Reading a Binding Site Through Substitutions: An Antibody Fv Against a Bacterial Polyhydroxyalkanoic Acid Synthase

The target is a polyhydroxyalkanoic acid synthase from bacteria, or possibly one domain of it. Enzymes of this family build storage polyesters.

Target sequence: MHIQVPYKHSKDKLDAYNKTKSIITSDYFNQWDVEVEIECAEEHPRIIVQGSGFRLQVNFEETSCEAYLELGLKYKLFQGIIEKKITNELSRKL

The binder is an antibody Fv, made of a heavy variable domain (VH) and a light variable domain (VL). Numbering runs sequentially along each chain shown, not by an antibody scheme. Binder residues are marked VH or VL; the others belong to the target.

Starting design: VH: EVQLVESGGGLVQPGGSLRLSCAASGFTSSIPIMHWVRQAPGKGLEWVASINTDDGSTSYADSVKGRFTISADTSKNTAYLQMNSLRAEDTAVYYCARATFEYDSDSDILYELMDYWGQGTLVTVSS VL: DIQMTQSPSSLSASVGDRVTITCRASQSIRRNLAWYQQKPGKAPKLLIYSASYLASGVPSRFSGSRSGTDFTLTISSLQPEDFATYYCQQQYSSVETFGQGTKVEIK

Folding the sequences together gives this model.
Amino acid sequence: MHIQVPYKHSKDKLDAYNKTKSIITSDYFNQWDVEVEIECAEEHPRIIVQGSGFRLQVNFEETSCEAYLELGLKYKLFQGIIEKKITNELSRKL
Amino acid sequence: EVQLVESGGGLVQPGGSLRLSCAASGFTSSIPIMHWVRQAPGKGLEWVASINTDDGSTSYADSVKGRFTISADTSKNTAYLQMNSLRAEDTAVYYCARATFEYDSDSDILYELMDYWGQGTLVTVSS
Amino acid sequence: DIQMTQSPSSLSASVGDRVTITCRASQSIRRNLAWYQQKPGKAPKLLIYSASYLASGVPSRFSGSRSGTDFTLTISSLQPEDFATYYCQQQYSSVETFGQGTKVEIK
Repeated sequence: MHIQVPYKHSKDKLDAYNKTKSIITSDYFNQWDVEVEIECAEEHPRIIVQGSGFRLQVNFEETSCEAYLELGLKYKLFQGIIEKKITNELSRKL
Repeated sequence: EVQLVESGGGLVQPGGSLRLSCAASGFTSSIPIMHWVRQAPGKGLEWVASINTDDGSTSYADSVKGRFTISADTSKNTAYLQMNSLRAEDTAVYYCARATFEYDSDSDILYELMDYWGQGTLVTVSS
Repeated sequence: DIQMTQSPSSLSASVGDRVTITCRASQSIRRNLAWYQQKPGKAPKLLIYSASYLASGVPSRFSGSRSGTDFTLTISSLQPEDFATYYCQQQYSSVETFGQGTKVEIK
């Protein structure tokens, strides 16, 4: 699943990356009792979040962030709701 | 009135193949996910495979990957388990079970109800 | 895979006893745990889903609770029909691991 969100509150791709990195931390997921592995790569820039039943890859391009979401077979039953939630959160913050 | 009925079990030699069926009847809506769960004689429950009937996506236990294939025919309300390269340790009663789900978008918690089970079909793998 | 360590493996109890059975997950599974009852020659029956919610038609003497990765099934006053084997199952991952079971026997 591919989600494209143009920047509205970010100066450039690095600004959007740094905002997202400061929010998407292990502590953020731990408050919801969710174990994830987070890979942050400033050189792209890109953030990858891998949890049980999902993988979210966010590529920060020049004018938009490009999110790729892979859902396991159970979460796929609710794909439309999840896609809308992620799109809304990214649009609000970036 | 809601019922899951497994069939296709029997005696098979090691290396052989067998196809199990799980026929659903009496359900008023489509079944989102079907599972196969097995139980070796005198042993506990072991999850084997799952299928999402909406898009056909699947998941398998490591013990059966590459040998077993779960599938579904929604027009017949039936799930299948194709078992190839059978081994003695595959001897078990095989249950099918359906699951329904609720999703809490605030917490991203999936609530799974695995509430209907068939009565099982015995597979014996022996020389 | 997420390991579910269930204890005890068996217990003896009398009608009217309070019985507790525990499962420990090898990692966080949130509240994504179910409890099942199984009698010999029968399919498992769902008792508890999402750690603490009673399935339809299950008597209120059954309850479930969670503390971190430790989960407990409690039968407040054991009845004759409750002598069975009980299983926990994590439903957090797509690989839905069961505990090894707890056999509840008449004393």

The site combines helix and loop. The helical part offers Asn30, Gln31 and Trp32, then Lys74, Tyr75, Lys76, Leu77, Phe78, Ile81, Ile82 and Lys85. The loops add Asp33, Val34, Glu35, Ser52, Gly53, Gly72 and Leu73. A binder therefore meets greasy surface, several lysines and a small acidic patch.

All structures and effects here are computed, the effects from interface scores, and none is measured by experiment. Each trial is compared with the running best, which changes only when a trial ranks higher.

Problem: Trial 1 combines VH Ile33Leu in CDR-H1, VH Asp54Ser in CDR-H2 and VL Ser93Thr in CDR-L3. How does this mild set fare against the starting design?

Solution: It ranks far lower, and the starting design stays the running best. VH Ile33 packs against Leu73, Lys74 and Leu77, VH Asp54 only grazes Leu77, and the backbone of VL Ser93 hydrogen-bonds to Lys74. The variant has no reliable predicted placement, so its contacts cannot be read. Nothing here shows which substitution is responsible.

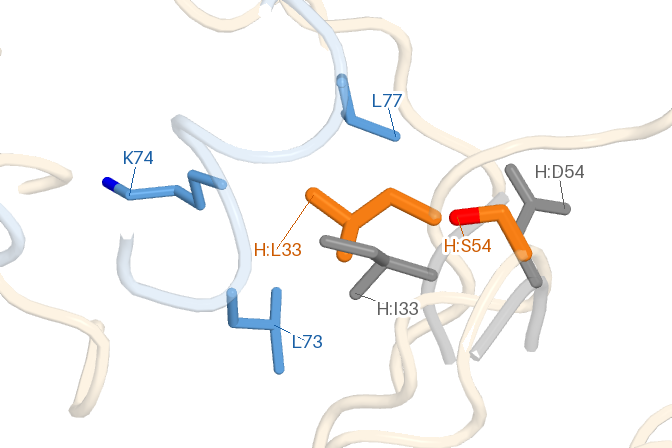
VH Ile33Leu and Asp54Ser near target Leu73, Lys74 and Leu77, with the old side chains gray, the new ones orange and the target's residues blue. Dashes in these pictures mark polar contacts in a single prediction; the text goes by what most predictions agree on, which may be fewer bonds.

Problem: Trial 2 combines VH Ile33Val, VH Phe101Val in CDR-H3 and VL Ser94His in CDR-L3. What do two smaller side chains and one larger one do together?

Solution: The set is expected to be a far weaker binder, and the running best is unchanged. VH Phe101 lies on Lys74, Leu77 and Phe78, beside the surface covered by VH Ile33, while VL Ser94 makes only slight contact with Leu73 and Lys74. The variant's pose is unreliable. Lost greasy surface at the two VH positions may contribute, but the set cannot be untangled.

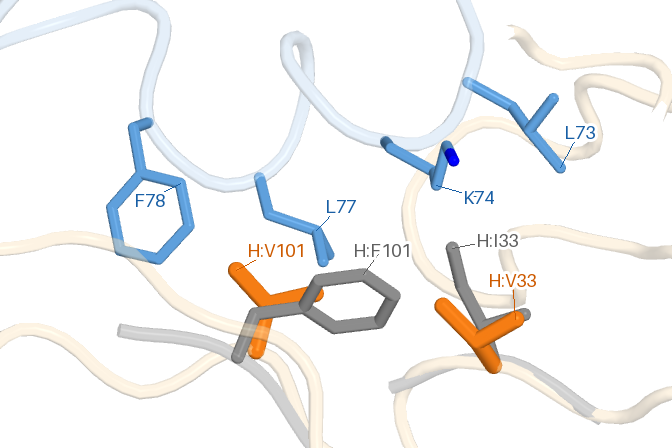
VH Phe101Val and Ile33Val laid onto the earlier design's pose, with target Leu73, Lys74, Leu77 and Phe78.

Problem: Trial 3 makes one substitution, VH Tyr103Ile in CDR-H3. Can a branched aliphatic side chain stand in for an aromatic one?

Solution: It is predicted to impair binding severely, so VH Tyr103 stays. The tyrosine packs on Tyr75, Phe78, Ile81 and Ile82. With isoleucine the model settles on no dependable pose. Isoleucine is also hydrophobic, so the loss probably reflects size or shape in this particular setting rather than greasiness.

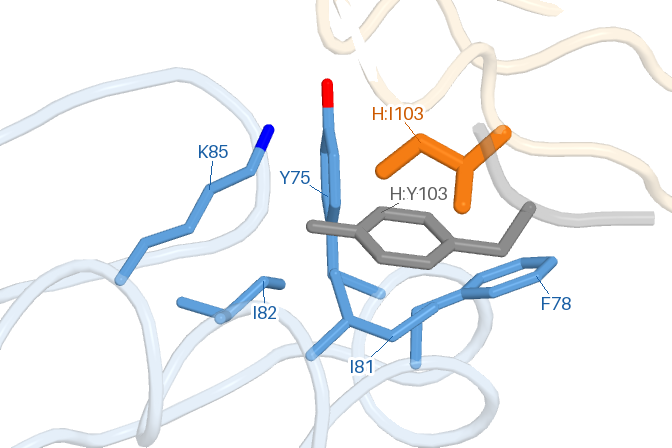
VH Tyr103Ile beside target Tyr75, Phe78, Ile81, Ile82 and Lys85.

Problem: Trial 4 tests VH Ser57Phe in CDR-H2. What happens when a small polar residue becomes a large aromatic one?

Solution: The variant underperforms in silico by a wide margin, and VH Ser57 is kept. The serine only brushes Leu73 and Lys76, and the phenylalanine version has no trustworthy placement. A likely reason is bulk: the ring may need more room than this spot allows.

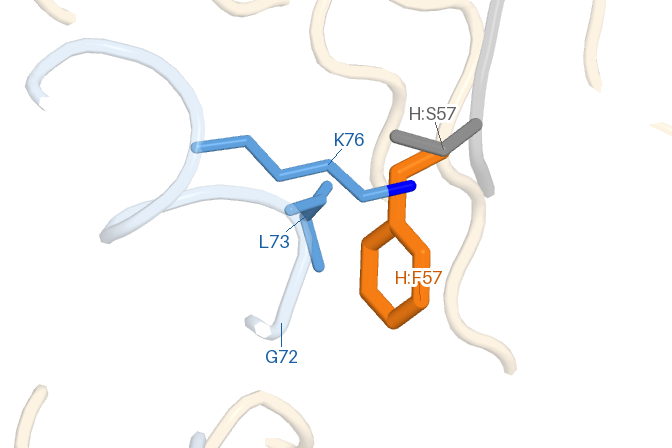
VH Ser57Phe laid onto the earlier design's pose, with target Gly72, Leu73 and Lys76.

Problem: Trial 5 joins VH Ser50Leu and VH Asp55Phe, both in CDR-H2, with VL Glu96Ser in CDR-L3. How does the set rank?

Solution: Far lower, and the running best stands. VH Asp55 forms a salt bridge with Lys76, and VL Glu96 forms one with Lys74; VH Ser50 barely meets Leu73. The new pose is too uncertain to interpret. Removing two negative charges that face lysines is a plausible cause, though the trial does not isolate it.

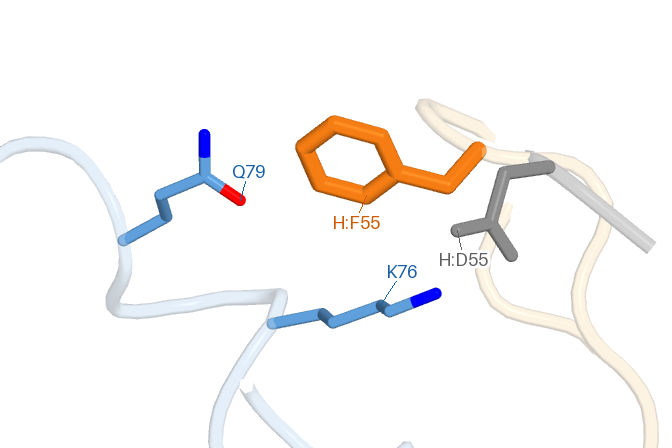
VH Asp55Phe with target Lys76 and Gln79.

Problem: Trial 6 tries VH Ser107His in CDR-H3. Does a larger, ring-bearing side chain change the ranking?

Solution: It ranks about level with the running best, so it is not carried forward. VH Ser107 has no steady target contact, whereas His107 packs on Trp32. Meanwhile, the backbone hydrogen bond from VH Asp108 to Tyr75 disappears. The new aromatic contact and the lost bond may roughly cancel.

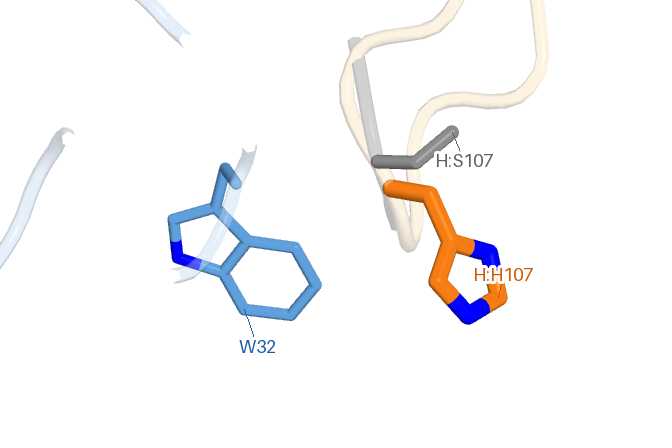
VH Ser107His beside target Trp32.

Problem: Trial 7 changes VL Arg30Gln in CDR-L1. Is a polar but uncharged side chain enough here?

Solution: The substitution is predicted to impair binding heavily, and the arginine remains. VL Arg30 uses its side chain to hydrogen-bond to the backbone of Trp32, and it packs on Asp33 and Val34. The glutamine variant yields no credible pose. Glutamine is shorter and lacks the positive charge that suits a neighbor like Asp33, which may explain the drop.

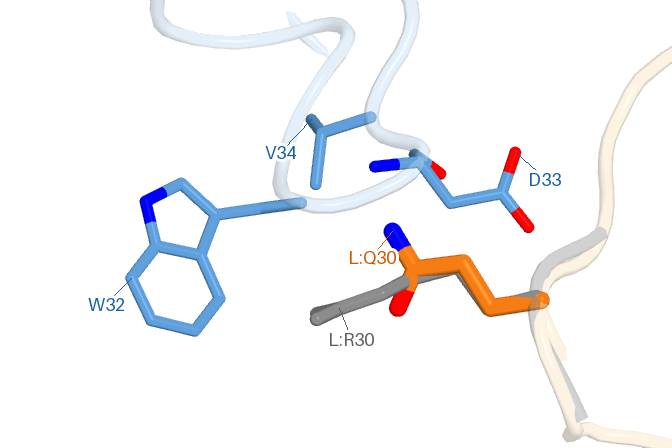
VL Arg30Gln laid onto the earlier design's pose, with target Trp32, Asp33 and Val34.

Problem: Trial 8 returns to the same CDR-H3 position with VH Tyr103Leu. How does leucine compare with tyrosine?

Solution: It is expected to be a weaker binder, and tyrosine is retained. Here the pose can be read: Leu103 still packs on Phe78 but gives up Tyr75, Ile81 and Ile82. The smaller side chain probably covers less of the greasy surface.

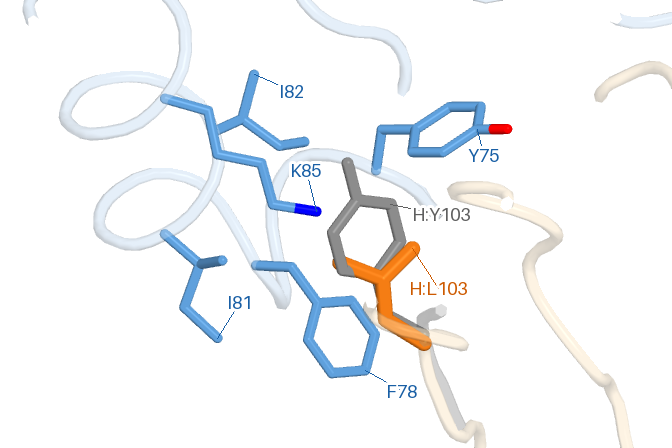
VH Tyr103Leu with target Tyr75, Phe78, Ile81, Ile82 and Lys85.

Problem: Trial 9 makes VH Asn52Ser in CDR-H2. Can a shorter polar side chain do the same work?

Solution: The variant ranks far lower, leaving the running best as it was. The side chain of VH Asn52 hydrogen-bonds to the backbone of Leu73 and also packs on that residue. No firm placement emerges for serine. Its shorter side chain may not reach as asparagine's does.

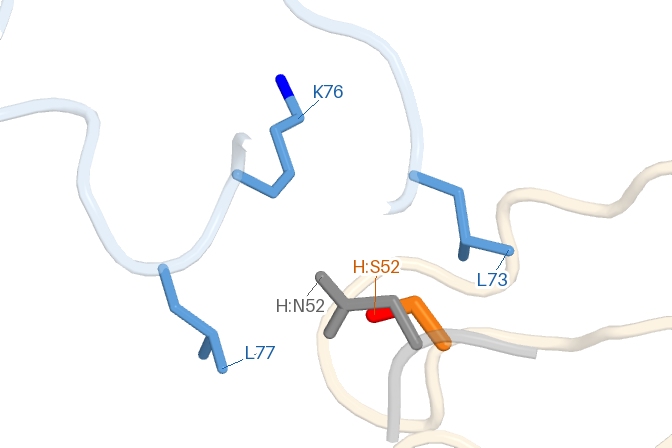
VH Asn52Ser beside target Leu73, Lys76 and Leu77.

Problem: Trial 10 tests VL Ser94Glu in CDR-L3. What does a longer, negatively charged side chain do here?

Solution: It outperforms the running best in silico and replaces it. VL Ser94 makes only faint contact with Leu73 and Lys74. Glu94 packs on Gly72 and Leu73, and its side chain hydrogen-bonds to the backbone of Leu73. The added length likely makes this reach possible.

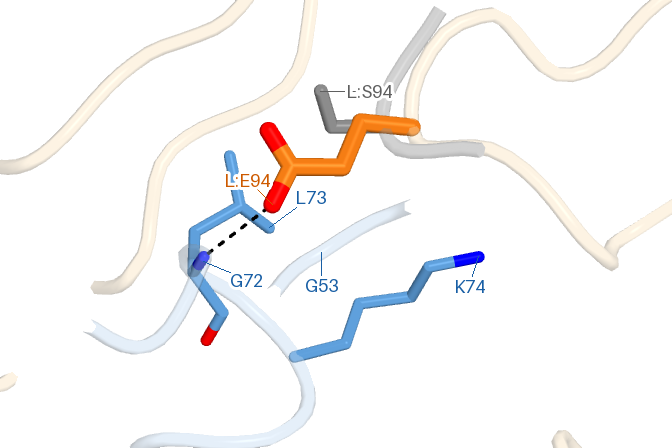
VL Ser94Glu near target Gly53, Gly72, Leu73 and Lys74.

Problem: Trial 11, built on the design carrying VL Glu94, pairs VH Phe101Leu with VH Tyr103Ile in CDR-H3. Can two aliphatic residues replace two aromatic ones?

Solution: The pair is predicted to impair binding greatly, so both aromatics stay. VH Phe101 packs on Lys74, Leu77 and Phe78, and VH Tyr103 on Tyr75, Phe78, Ile81 and Ile82. The variant lacks a dependable pose. Lost aromatic surface is a possible reason, but the two effects are not separated.

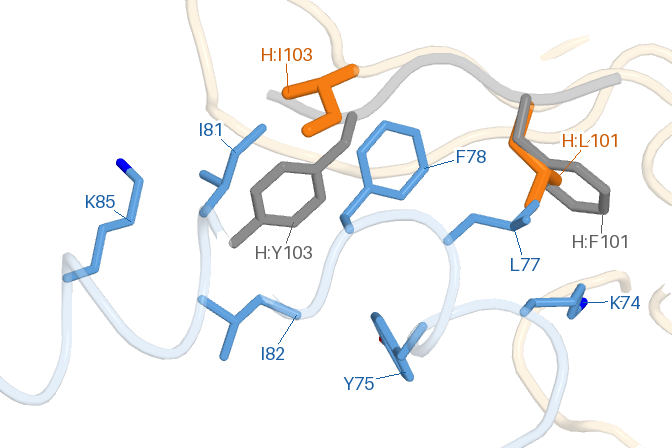
VH Phe101Leu and Tyr103Ile with target Lys74, Tyr75, Leu77, Phe78, Ile81, Ile82 and Lys85.

Problem: Trial 12 introduces VL Asn32Lys in CDR-L1. Does a positive charge help near the acidic patch?

Solution: Alone, it ranks lower, and VL Asn32 is kept. The asparagine has no steady target contact, and Lys32 merely skims Asp33 and Tyr75. Elsewhere, VH Asp108 now packs on Trp32 and Lys85, and VH Ile109 on Asp33. In exchange, VH Ile33 leaves Lys74, VH Tyr103 leaves Tyr75, and the backbone bond from VH Asp108 to Tyr75 is lost. Those losses may outweigh a charge that is not firmly paired.

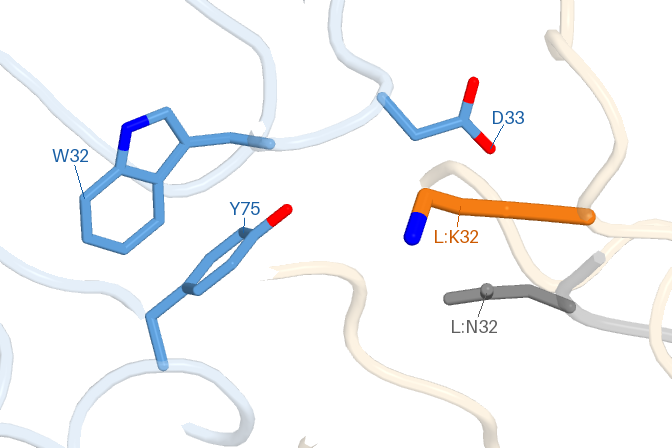
VL Asn32Lys near target Trp32, Asp33 and Tyr75.

Problem: Trial 13 combines VH Tyr103Ile with VH Ser107Thr, both in CDR-H3. How does the pair compare?

Solution: It is expected to be a weaker binder, and the running best holds. Ile103 packs on Phe78 but not on Tyr75, Ile81 or Ile82, while Thr107 grazes Gln31 where VH Ser107 had packed on Trp32. VH Ile109 gains packing on Trp32 and Asp33, and VL Arg30 a hydrogen bond to Asn30. Against that, the backbone bonds from VH Ser105 to Lys85 and from VH Asp108 to Tyr75 vanish, as does the packing of VH Leu110 on Lys74. Reduced hydrophobic cover is a reasonable inference, with the two substitutions' shares unknown.

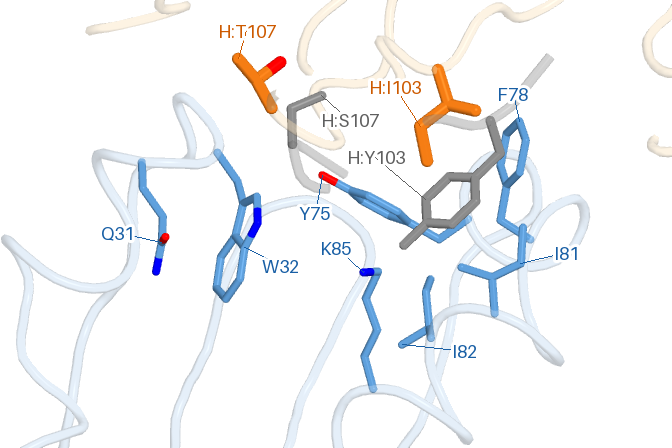
VH Tyr103Ile and Ser107Thr with target Gln31, Trp32, Tyr75, Phe78, Ile81, Ile82 and Lys85.

Problem: Trial 14 brings together VH Ser57Trp in CDR-H2 with VL Tyr92Asp and VL Ser93Asn in CDR-L3. What is the combined effect?

Solution: The set underperforms in silico by a large margin and is dropped. VH Ser57 only touches the edge of Leu73 and Lys76, VL Tyr92 packs on Ser52, and the backbone of VL Ser93 bonds to Lys74. No reliable pose shows what replaces these contacts. The bulk of tryptophan may be a problem, as phenylalanine's may be at the same position, but the blame cannot be assigned.

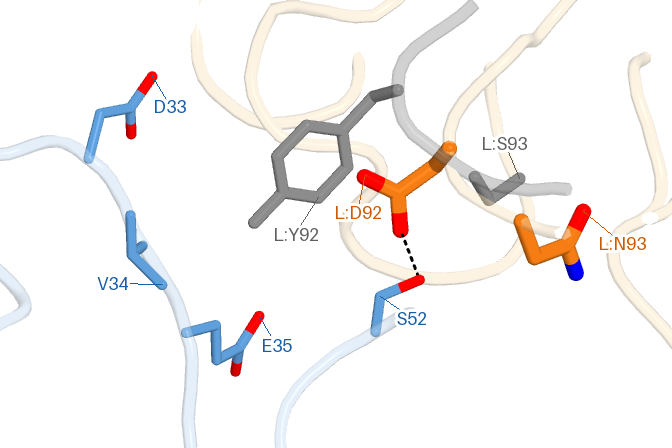
VL Tyr92Asp and Ser93Asn near target Asp33, Val34, Glu35 and Ser52.

Problem: Trial 15 combines VH Ser50Ile in CDR-H2, VH Asp108Ala in CDR-H3 and VL Asn32Lys in CDR-L1. How do they perform as a group?

Solution: The group is predicted to improve binding and becomes the running best. Ile50 packs on Leu73, as serine did. VH Asp108 gives up its salt bridge with Lys85 and its backbone bond to Tyr75, while Ala108 packs on Trp32 and Lys85. VL Lys32 now forms a salt bridge with Asp33. VH Asp55 also packs on Lys76, the backbone of VH Asp106 bonds to Lys85, and VH Ile109 packs on Trp32. The costs are the packing of VH Ile33 on Leu73 and Lys74 and of VH Tyr103 on Tyr75. The paired opposite charges may help, but Lys32 alone ranked lower earlier, so the gain belongs to the group.

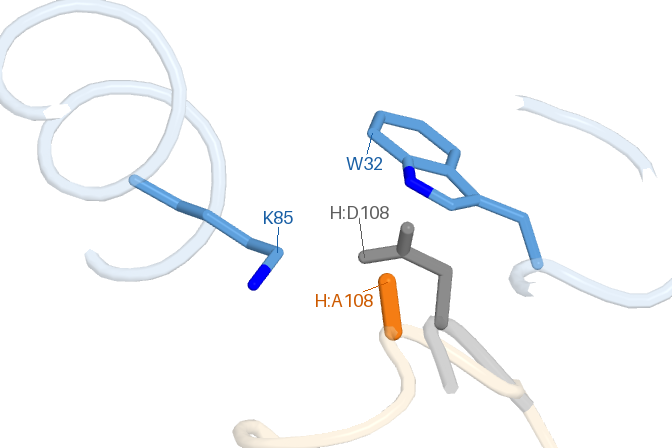
VH Asp108Ala beside target Trp32 and Lys85.

Problem: Trial 16 starts from that new design and adds VH Asn52Trp in CDR-H2, VL Ser28Asn in CDR-L1 and VL Glu96Ser in CDR-L3. Does the interface accept them?

Solution: The variant ranks far lower, and none of the three is carried forward. VH Asn52 both packs on Leu73 and hydrogen-bonds to its backbone, VL Ser28 bonds to and packs on Glu35, and VL Glu96 holds a salt bridge with Lys74. The new pose is not dependable. Losing the charge at VL 96 may matter, yet the set leaves each contribution open.

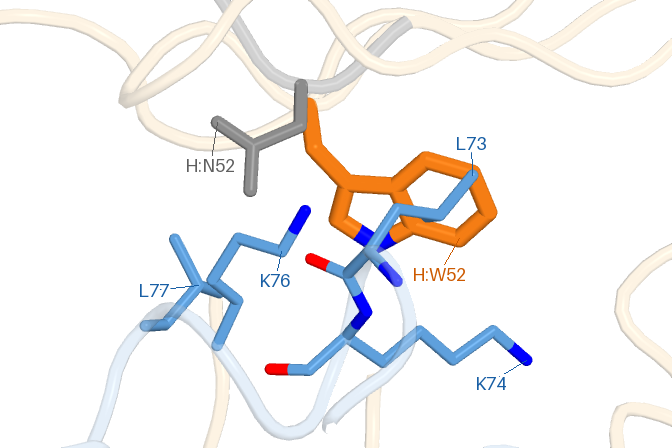
VH Asn52Trp laid onto the earlier design's pose, with target Leu73, Lys74, Lys76 and Leu77.

Problem: Trial 17 pairs VH Tyr103Ile in CDR-H3 with VL Ser93Thr in CDR-L3. How does the pair rank in the current design?

Solution: It ranks higher and becomes the running best. Ile103 keeps the packing on Phe78, Ile81 and Ile82 that tyrosine has in this background, and the backbone of Thr93 still bonds to Lys74. Lost are the backbone bond from VH Ser105 to Lys85, the packing of VL Ser28 on Glu35 and the bond from VL Arg30 to the backbone of Asn30. The contacts therefore do not explain the gain, and neither substitution can claim it.

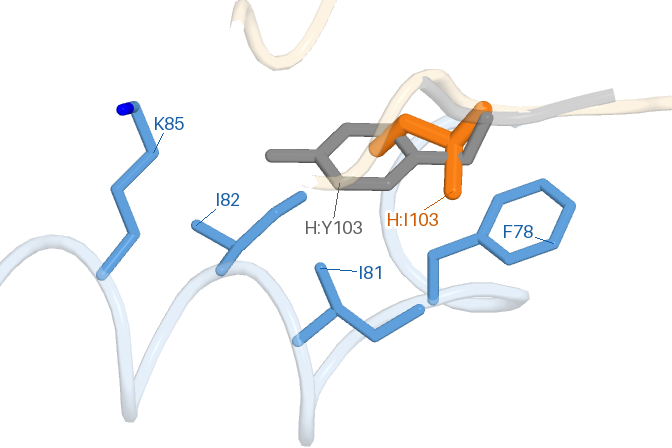
VH Tyr103Ile with target Phe78, Ile81, Ile82 and Lys85.

The overall best is this last design, with VH Ser50Ile, Tyr103Ile and Asp108Ala, and VL Asn32Lys, Ser93Thr and Ser94Glu. It is predicted to bind far better than the starting design, and its modelled interface is confident.

Best design: VH: EVQLVESGGGLVQPGGSLRLSCAASGFTSSIPIMHWVRQAPGKGLEWVAIINTDDGSTSYADSVKGRFTISADTSKNTAYLQMNSLRAEDTAVYYCARATFEIDSDSAILYELMDYWGQGTLVTVSS VL: DIQMTQSPSSLSASVGDRVTITCRASQSIRRKLAWYQQKPGKAPKLLIYSASYLASGVPSRFSGSRSGTDFTLTISSLQPEDFATYYCQQQYTEVETFGQGTKVEIK

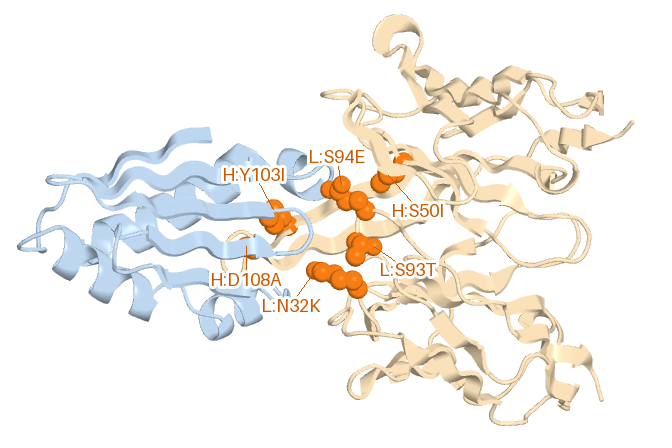
The whole complex, with the target pale blue, the binder pale orange and the side chains that differ from the start shown as orange spheres.

What does this target want from a binder? The predictions favor greasy CDR-H3 side chains over the helical surface around Leu77, Phe78, Ile81 and Ile82. VH Phe101 serves there, though it was replaced only within sets that failed. VH 103 depends on its surroundings: leucine ranked below tyrosine, and isoleucine did poorly in earlier backgrounds but belongs to the best design.

Around Leu73, the clearest preferences are asparagine at VH 52 and glutamate at VL 94, whose side chains both hydrogen-bond to its backbone. Isoleucine at VH 50 is acceptable within the best combination. VH 57 appears to favor a small residue: phenylalanine alone fared very badly, and tryptophan failed within a set.

Charge should complement the target. Arginine at VL 30 suits the acidic patch of Asp33 and Glu35, and its neutral replacement did badly. Lysine at VL 32 seems useful only with the right partners. Acidic residues at VH 55, VH 112 and VL 96 face lysines and are sensible to keep, although VH 112 was never tested and the other two were changed only within sets. Not every salt bridge is essential, since the best design does without the one from VH Asp108.

The predictions advise against bulk at VH 57, against shortening VH Asn52, and against removing the charge at VL Arg30. They also favor retesting a substitution when its surroundings change, because its rank can change with them.